A glutamate stands at the edge of a mostly greasy groove, a negative charge beside a surface that otherwise offers oily side chains. It belongs to a bacterial glutathione S-transferase, one of a family of enzymes best known for attaching glutathione to other molecules. The binder is a 75-residue, three-helix minibinder.

The target's sequence: MSLNPNGKIPVLVLEDGRVLSESNAILGYLAEGTKFIPTDTFIKAKMYQWMFFEQYSHEPFIAVARFINKYLGLPPERIEEYHNLQPKGHKALSIMDNALVEHDYLVGNELTIADIALYAYTHVAEEGGFNLKLYPNIQVWCQRIREYLGYVDMI

The starting binder's sequence: SLLLKLFVLIKLIFKEPGDVEKIADKINKVMEKVQEKEEKGELDEEEKEEFSKVKRIVKAFYKQFGGKFKYKRLN

Predicted structure:
Amino acid sequence: MSLNPNGKIPVLVLEDGRVLSESNAILGYLAEGTKFIPTDTFIKAKMYQWMFFEQYSHEPFIAVARFINKYLGLPPERIEEYHNLQPKGHKALSIMDNALVEHDYLVGNELTIADIALYAYTHVAEEGGFNLKLYPNIQVWCQRIREYLGYVDMI
Amino acid sequence: SLLLKLFVLIKLIFKEPGDVEKIADKINKVMEKVQEKEEKGELDEEEKEEFSKVKRIVKAFYKQFGGKFKYKRLN
């Protein structure tokens, strides 16, 4: 059986043939042993809490709204779906903005892969209709990460 | 950090297949620039370690995305 029998979902194929799926699991695997995964057990659990938030509460709404608007051009048959995604995406952004009141990053004052996972679709969320001016702590957080990366435009 | 840039691009690729060619092009351009610095001996120890990790990661994705990645020195 092929490593990706459906051909729909990319996977990481290791040199020894082992296969890893799910983007957040792949990030954790690749970042193992780096400073971007905390060593303290509780802080690492908070990092994973945000990683699960990204997968269930953020990406399904913000990334999908961006796809409908940017890549499909907001076709008439998808307009109701697009608008129904907006409250859920704004709820996720509000939760993030509130968490960033007291720390520089989502888990605390150090950047982790949780910040990277959420930054990926947050920094382009306006392409899905989400006005980031509503979320001042997210704006500062995005700028902080952009400067850490050393490049302004990732896409 | 090249490693963090790659992580952002990995996240986007898994949900935005329409961006794959643009993302691969950006990764290839960055990899080429860093490879040139490595060949000139211009990387410090942290940069060498980071580049080594990134090369292994991009090699793994080269197999998955085929001709979308133009950086062939990963072999």

That glutamate is the target's E59. In the starting model, the binder's K11, on its first helix, forms salt bridges with E59 and its neighbor E54, and hydrogen bonds to the target's S23 and N24. Around it, the same helix lays L4, F7, V8 and L12 against greasy target residues such as F36, L27, Y119 and A120. The third helix lies nearer the target's L30 and T34.

Structures and outcomes alike are computed, not measured: each effect described here is read from how a structure prediction model scores the interface. Each step tries a swap on the best design so far, called the reference.

The first step is L9I, on the first helix. The predicted binding outcome for L9I, with the reference as the point of comparison, is a wash. L9 makes only glancing contact with the target's M154, and I9 rests against it more firmly. The two side chains are equally greasy and equal in size, which probably explains why so little changes. The reference keeps L9.

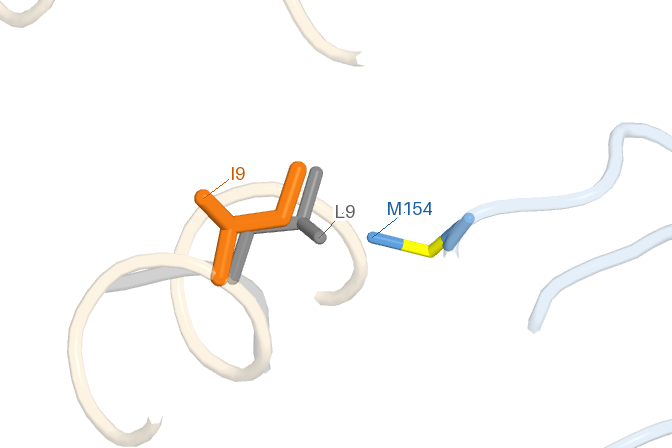
L9I beside the target's M154, with the old side chain gray, the new one orange and the target's residue blue. Dashes in these pictures mark polar contacts in a single prediction; the description keeps to bonds found in a majority of the models.

Next comes K53R, on the third helix. As a result of K53R, predicted affinity toward the target is gained. K53 hardly meets the target's T34. R53 lies against T34 and hydrogen-bonds to the backbone of the target's L30 and E32. Arginine keeps the positive charge and has more hydrogen-bonding groups, a likely reason for the gain. R53 joins the reference.

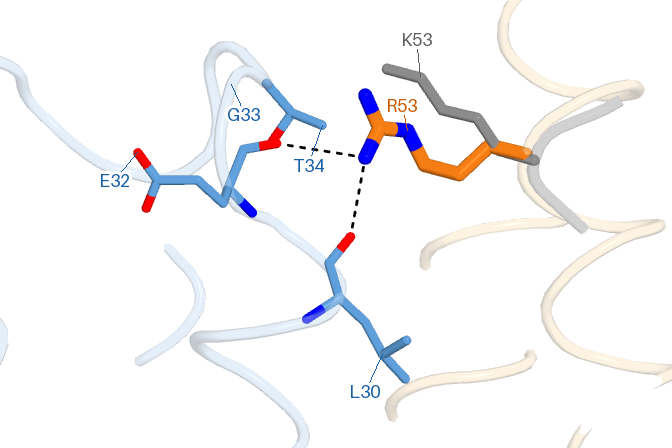
K53R near the target's L30, E32, G33 and T34.

The same position is tried again with R53L. After R53L, the binder is predicted to show a loss in affinity relative to the reference. R53 has its backbone hydrogen bonds to L30 and E32 to lose, and leucine, with no polar group on its side chain, cannot replace them. That is the probable cause, though the model does not place L53 reliably enough to read its contacts. R53 stays.

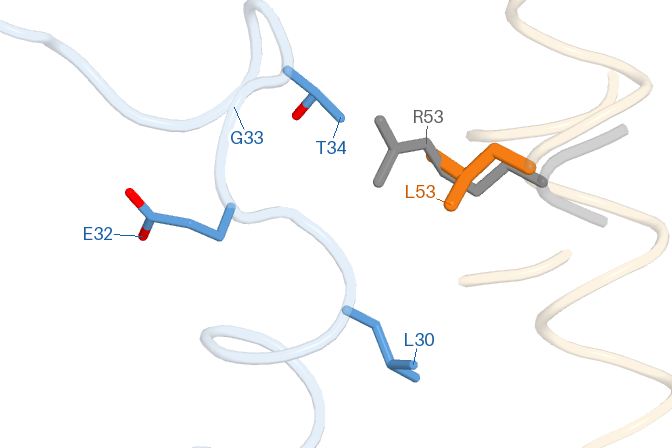
R53L near the target's L30, E32, G33 and T34.

V58K follows, also on the third helix. The expected binding outcome for V58K, with the reference as the point of comparison, is a loss. Neither V58 nor K58 has a steady contact with the target, so the swap does nothing direct at the interface. Elsewhere, S1 loses its backbone pairing with the target's L149, while K15 gains a backbone hydrogen bond to Y121. These mixed changes don't settle why the design fares worse. V58 stays.

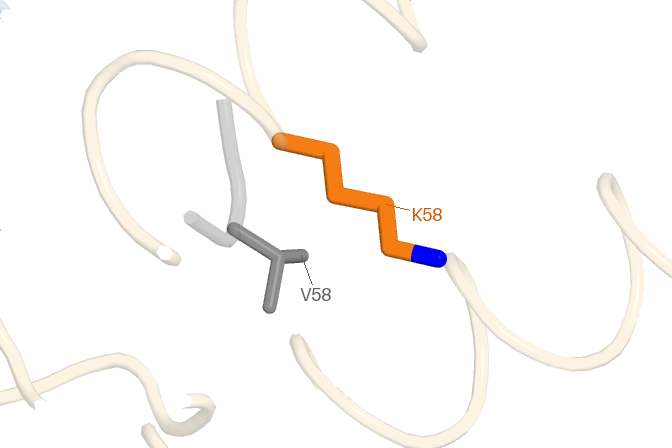
V58K on the third helix, with no target residue close enough to be drawn.

The next step turns to the charged spot on the first helix with K11P. As a result of K11P, predicted affinity toward the target is lost. K11 bonds to S23 and N24, pairs with E54 and E59, and lies along L27, A117 and A120. P11 keeps only the contact with L27. Proline has neither charge nor a polar side chain, so it probably leaves the two glutamates unanswered. K11 stays.

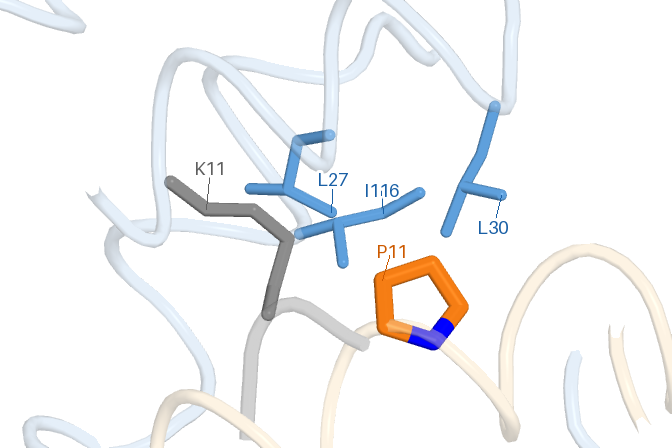
K11P near the target's L27, L30 and I116, with the old binder laid onto the new pose.

F7I is next, one helical turn earlier. After F7I, the binder is predicted to show a large loss in affinity relative to the reference. F7 fills a greasy patch formed by the target's L27, L30, A31 and I113. Isoleucine is greasy too, but it is smaller and has no aromatic ring, so it may fill that patch less well. The position of I7 is itself uncertain in the model, so its new contacts can't be read. F7 stays.

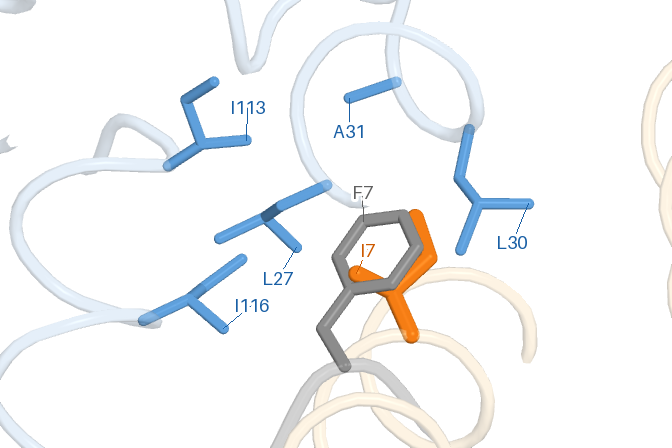
F7I near the target's L27, L30, A31, I113 and I116.

Position 11 returns with K11N. The modelled binding outcome for K11N, with the reference as the point of comparison, is a wash. N11 gives up the salt bridges with E54 and E59 and the bonds to S23 and N24, and instead hydrogen-bonds to the backbone of the target's I116. The whole binder also shifts, and V8 gains contacts with I116 and L149. Asparagine is uncharged but still polar, which may help it offset what lysine gave. K11 stays in the reference.

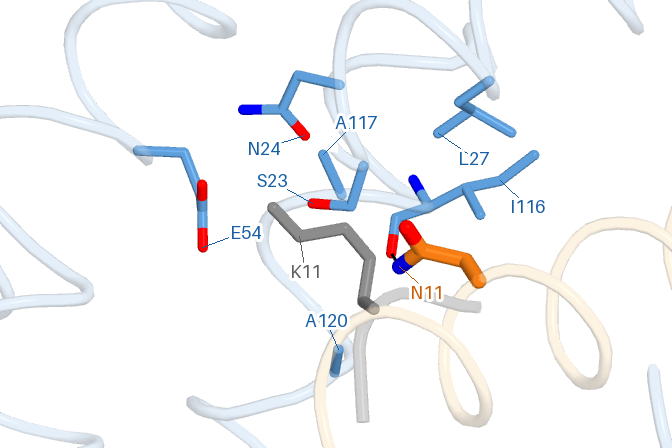
K11N near the target's S23, N24, L27, E54, I116, A117 and A120.

R53Y brings an aromatic side chain to the third helix. As a result of R53Y, predicted affinity toward the target is lost. Y53 still lies against T34, but the hydrogen bonds to the backbone of L30 and E32 are gone. Tyrosine is polar at its tip yet carries no positive charge, and the missing bonds are the likeliest reason for the drop. R53 stays.

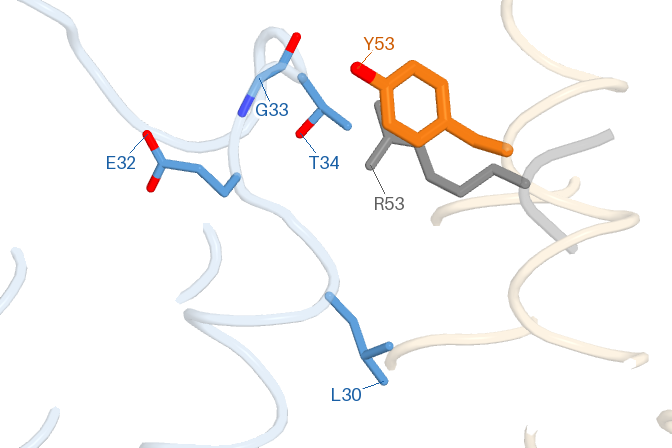
R53Y near the target's L30, E32, G33 and T34.

The next step makes three swaps at once: L4F and F14L on the first helix, and E46D on the third. After L4F, F14L and E46D together, the binder is predicted to show a gain in affinity over the reference. F4 keeps all of L4's contacts, with F36, L111, I116, Y148 and L149, and adds I145, as suits a larger, aromatic side chain. L14 keeps P10, S23 and I26 but loses V11, and D46 loses the salt bridge E46 made with K35. The swaps were never tried apart, so none can be credited alone. All three join the reference.

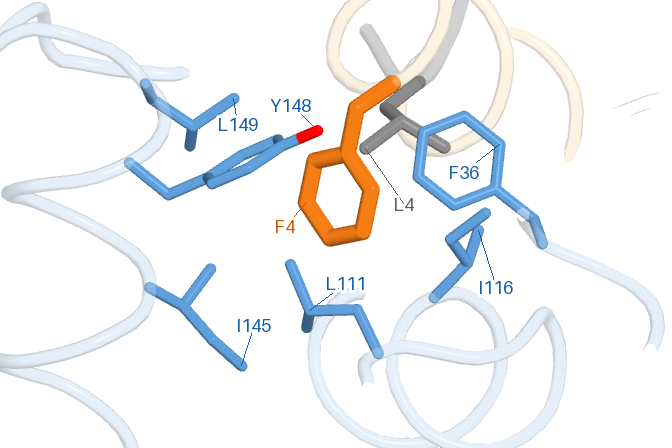
L4F, one of three swaps made together, near the target's F36, L111, I116, I145, Y148 and L149.

P17N changes the loop after the first helix. The predicted binding outcome for P17N, with the reference as the point of comparison, is a large loss. P17 only grazes the target's L3, P5 and N6, and N17 only grazes A63, F67 and Y121, so its own contacts don't explain the size of the drop. Elsewhere, K11 loses its salt bridge with E59 and K5 its contact with M154, which may be part of it. P17 stays.

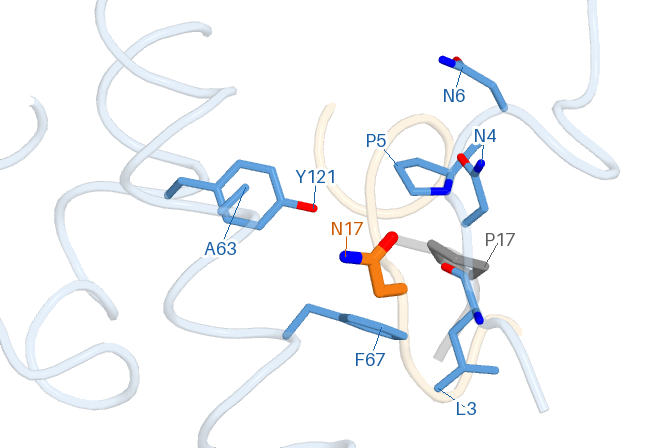
P17N near the target's L3, N4, P5, N6, A63, F67 and Y121.

K15I sits at the end of the first helix. As a result of K15I, predicted affinity toward the target is neither gained nor lost. K15 pairs with E59 and lies against S23, E59 and Y121, while I15 keeps only Y121. K11's bridge to E59 goes as well. Isoleucine's greasy contact with the aromatic Y121 perhaps makes up for the lost charge pairing. The reference keeps K15.

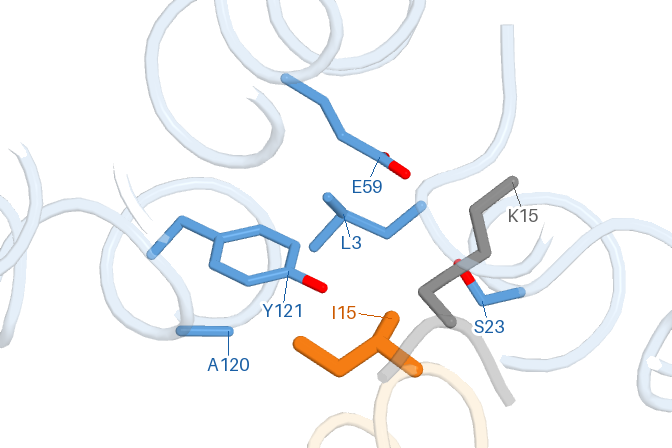
K15I near the target's L3, S23, E59, A120 and Y121.

F69L is in the loop near the binder's end. After F69L, the binder is predicted to show a gain in affinity over the reference. Neither F69 nor L69 has a steady contact with the target, and elsewhere L9 and K26 even lose contacts with M154. Nothing at the interface accounts for the gain. L69 joins the reference all the same.

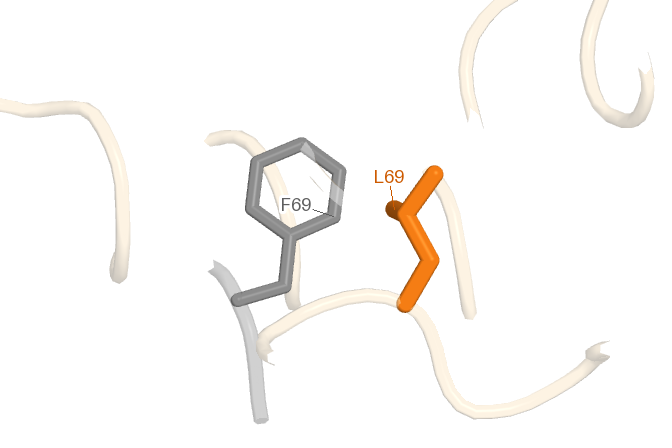
F69L with the old binder laid onto the new pose, and no target residue close enough to be drawn.

Position 11 is tried once more with K11F. The expected binding outcome for K11F, with the reference as the point of comparison, is a loss. F11 covers much greasy surface, including L27, I116, A117 and A120, but it cannot pair with E54 and E59 or bond to S23 and N24. K15 picks up E54 and S23 in its place. An uncharged ring beside two glutamates is probably a poor exchange for lysine. K11 stays.

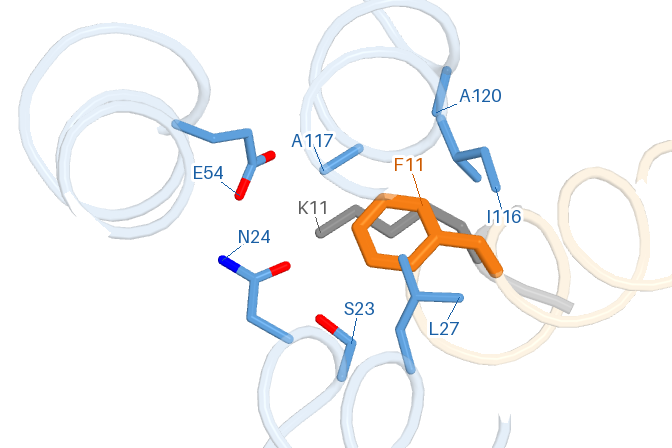
K11F near the target's S23, N24, L27, E54, I116, A117 and A120.

K5R is on the first helix, facing the target's tail end. As a result of K5R, predicted affinity toward the target is gained. K5 lies against L149 and M154. R5 keeps both, adds V152, and hydrogen-bonds to the backbone of L149. Arginine's larger polar group plausibly allows that extra bond at no cost in charge. R5 joins the reference.

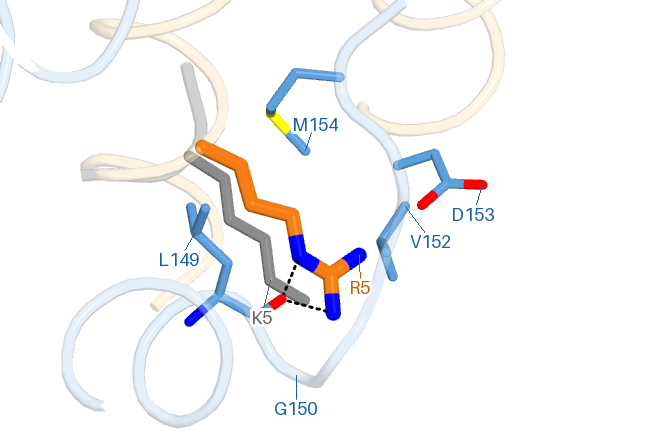
K5R near the target's L149, G150, V152, D153 and M154.

L12V trims a greasy side chain on the first helix. After L12V, the binder is predicted to show a large loss in affinity relative to the reference. L12 touches the target's A120, M154 and I155, while V12 reaches only I155. Valine is just as greasy but smaller, so it probably leaves part of that surface uncovered. L12 stays.

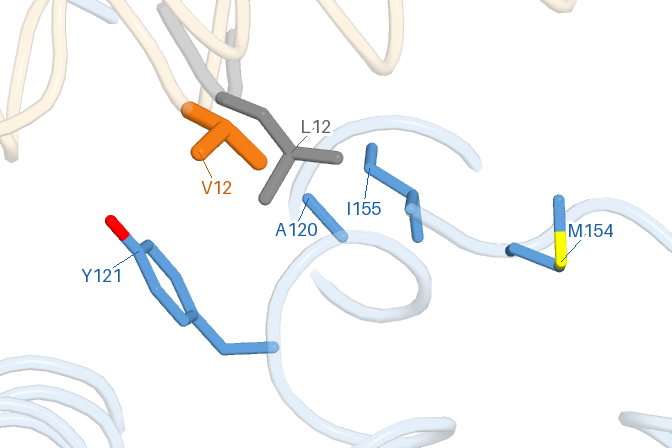
L12V near the target's A120, Y121, M154 and I155.

F61I is on the third helix. The modelled binding outcome for F61I, with the reference as the point of comparison, is a gain. F61 lies against the target's L12 and L30, and I61 keeps only L12. Nearby, the binder's I10 takes up L30 and its L14 takes up the target's L12, which may offset the loss but doesn't clearly explain a gain. I61 joins the reference.

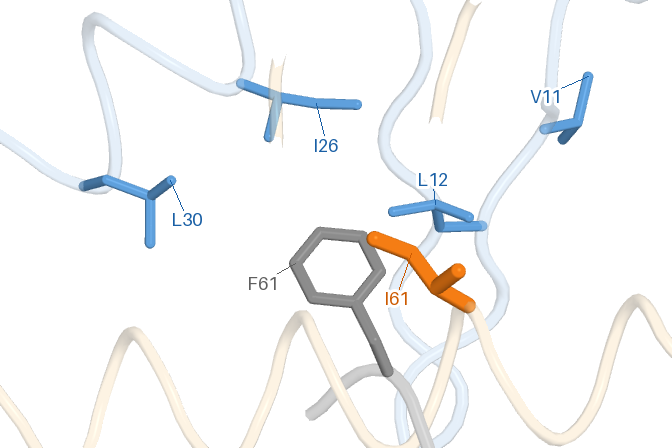
F61I near the target's V11, L12, I26 and L30.

The reference now stands as the best design overall, with L4F, K5R, F14L, E46D, K53R, F61I and F69L. It is predicted to bind far better than the starting binder.

The final binder's sequence: SLLFRLFVLIKLILKEPGDVEKIADKINKVMEKVQEKEEKGELDEDEKEEFSRVKRIVKAIYKQFGGKLKYKRLN

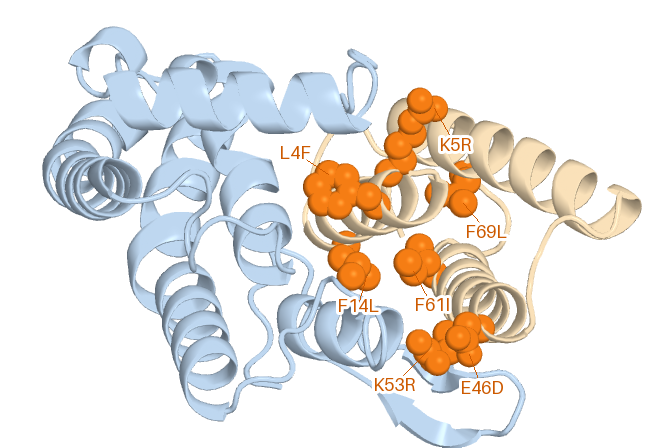
The whole final complex, with the target pale blue, the binder pale orange and the side chains that differ from the start as orange spheres.

What this target seems to want is a first helix that is greasy along one face and charged at chosen points. The predictions favor phenylalanine at position 7, against L30, A31 and F36, and leucine at 12, against A120, M154 and I155; a smaller greasy side chain costs a lot at either. Position 9 accepts leucine or isoleucine. Phenylalanine at 4 fits its greasy pocket, but its share of the gain is unproven, because it arrived with F14L and E46D.

Beside E54 and E59, position 11 favors a polar side chain: lysine and asparagine come out level, while proline and phenylalanine lose. Position 15 tolerates either lysine or isoleucine, so its salt bridge looks dispensable. Arginine is favored at 5 and 53, where it bonds to the target's backbone; at 53, lysine, leucine and tyrosine all do worse.

The predictions advise against asparagine at 17 and lysine at 58, and favor isoleucine at 61 and leucine at 69, though the contacts don't clearly say why.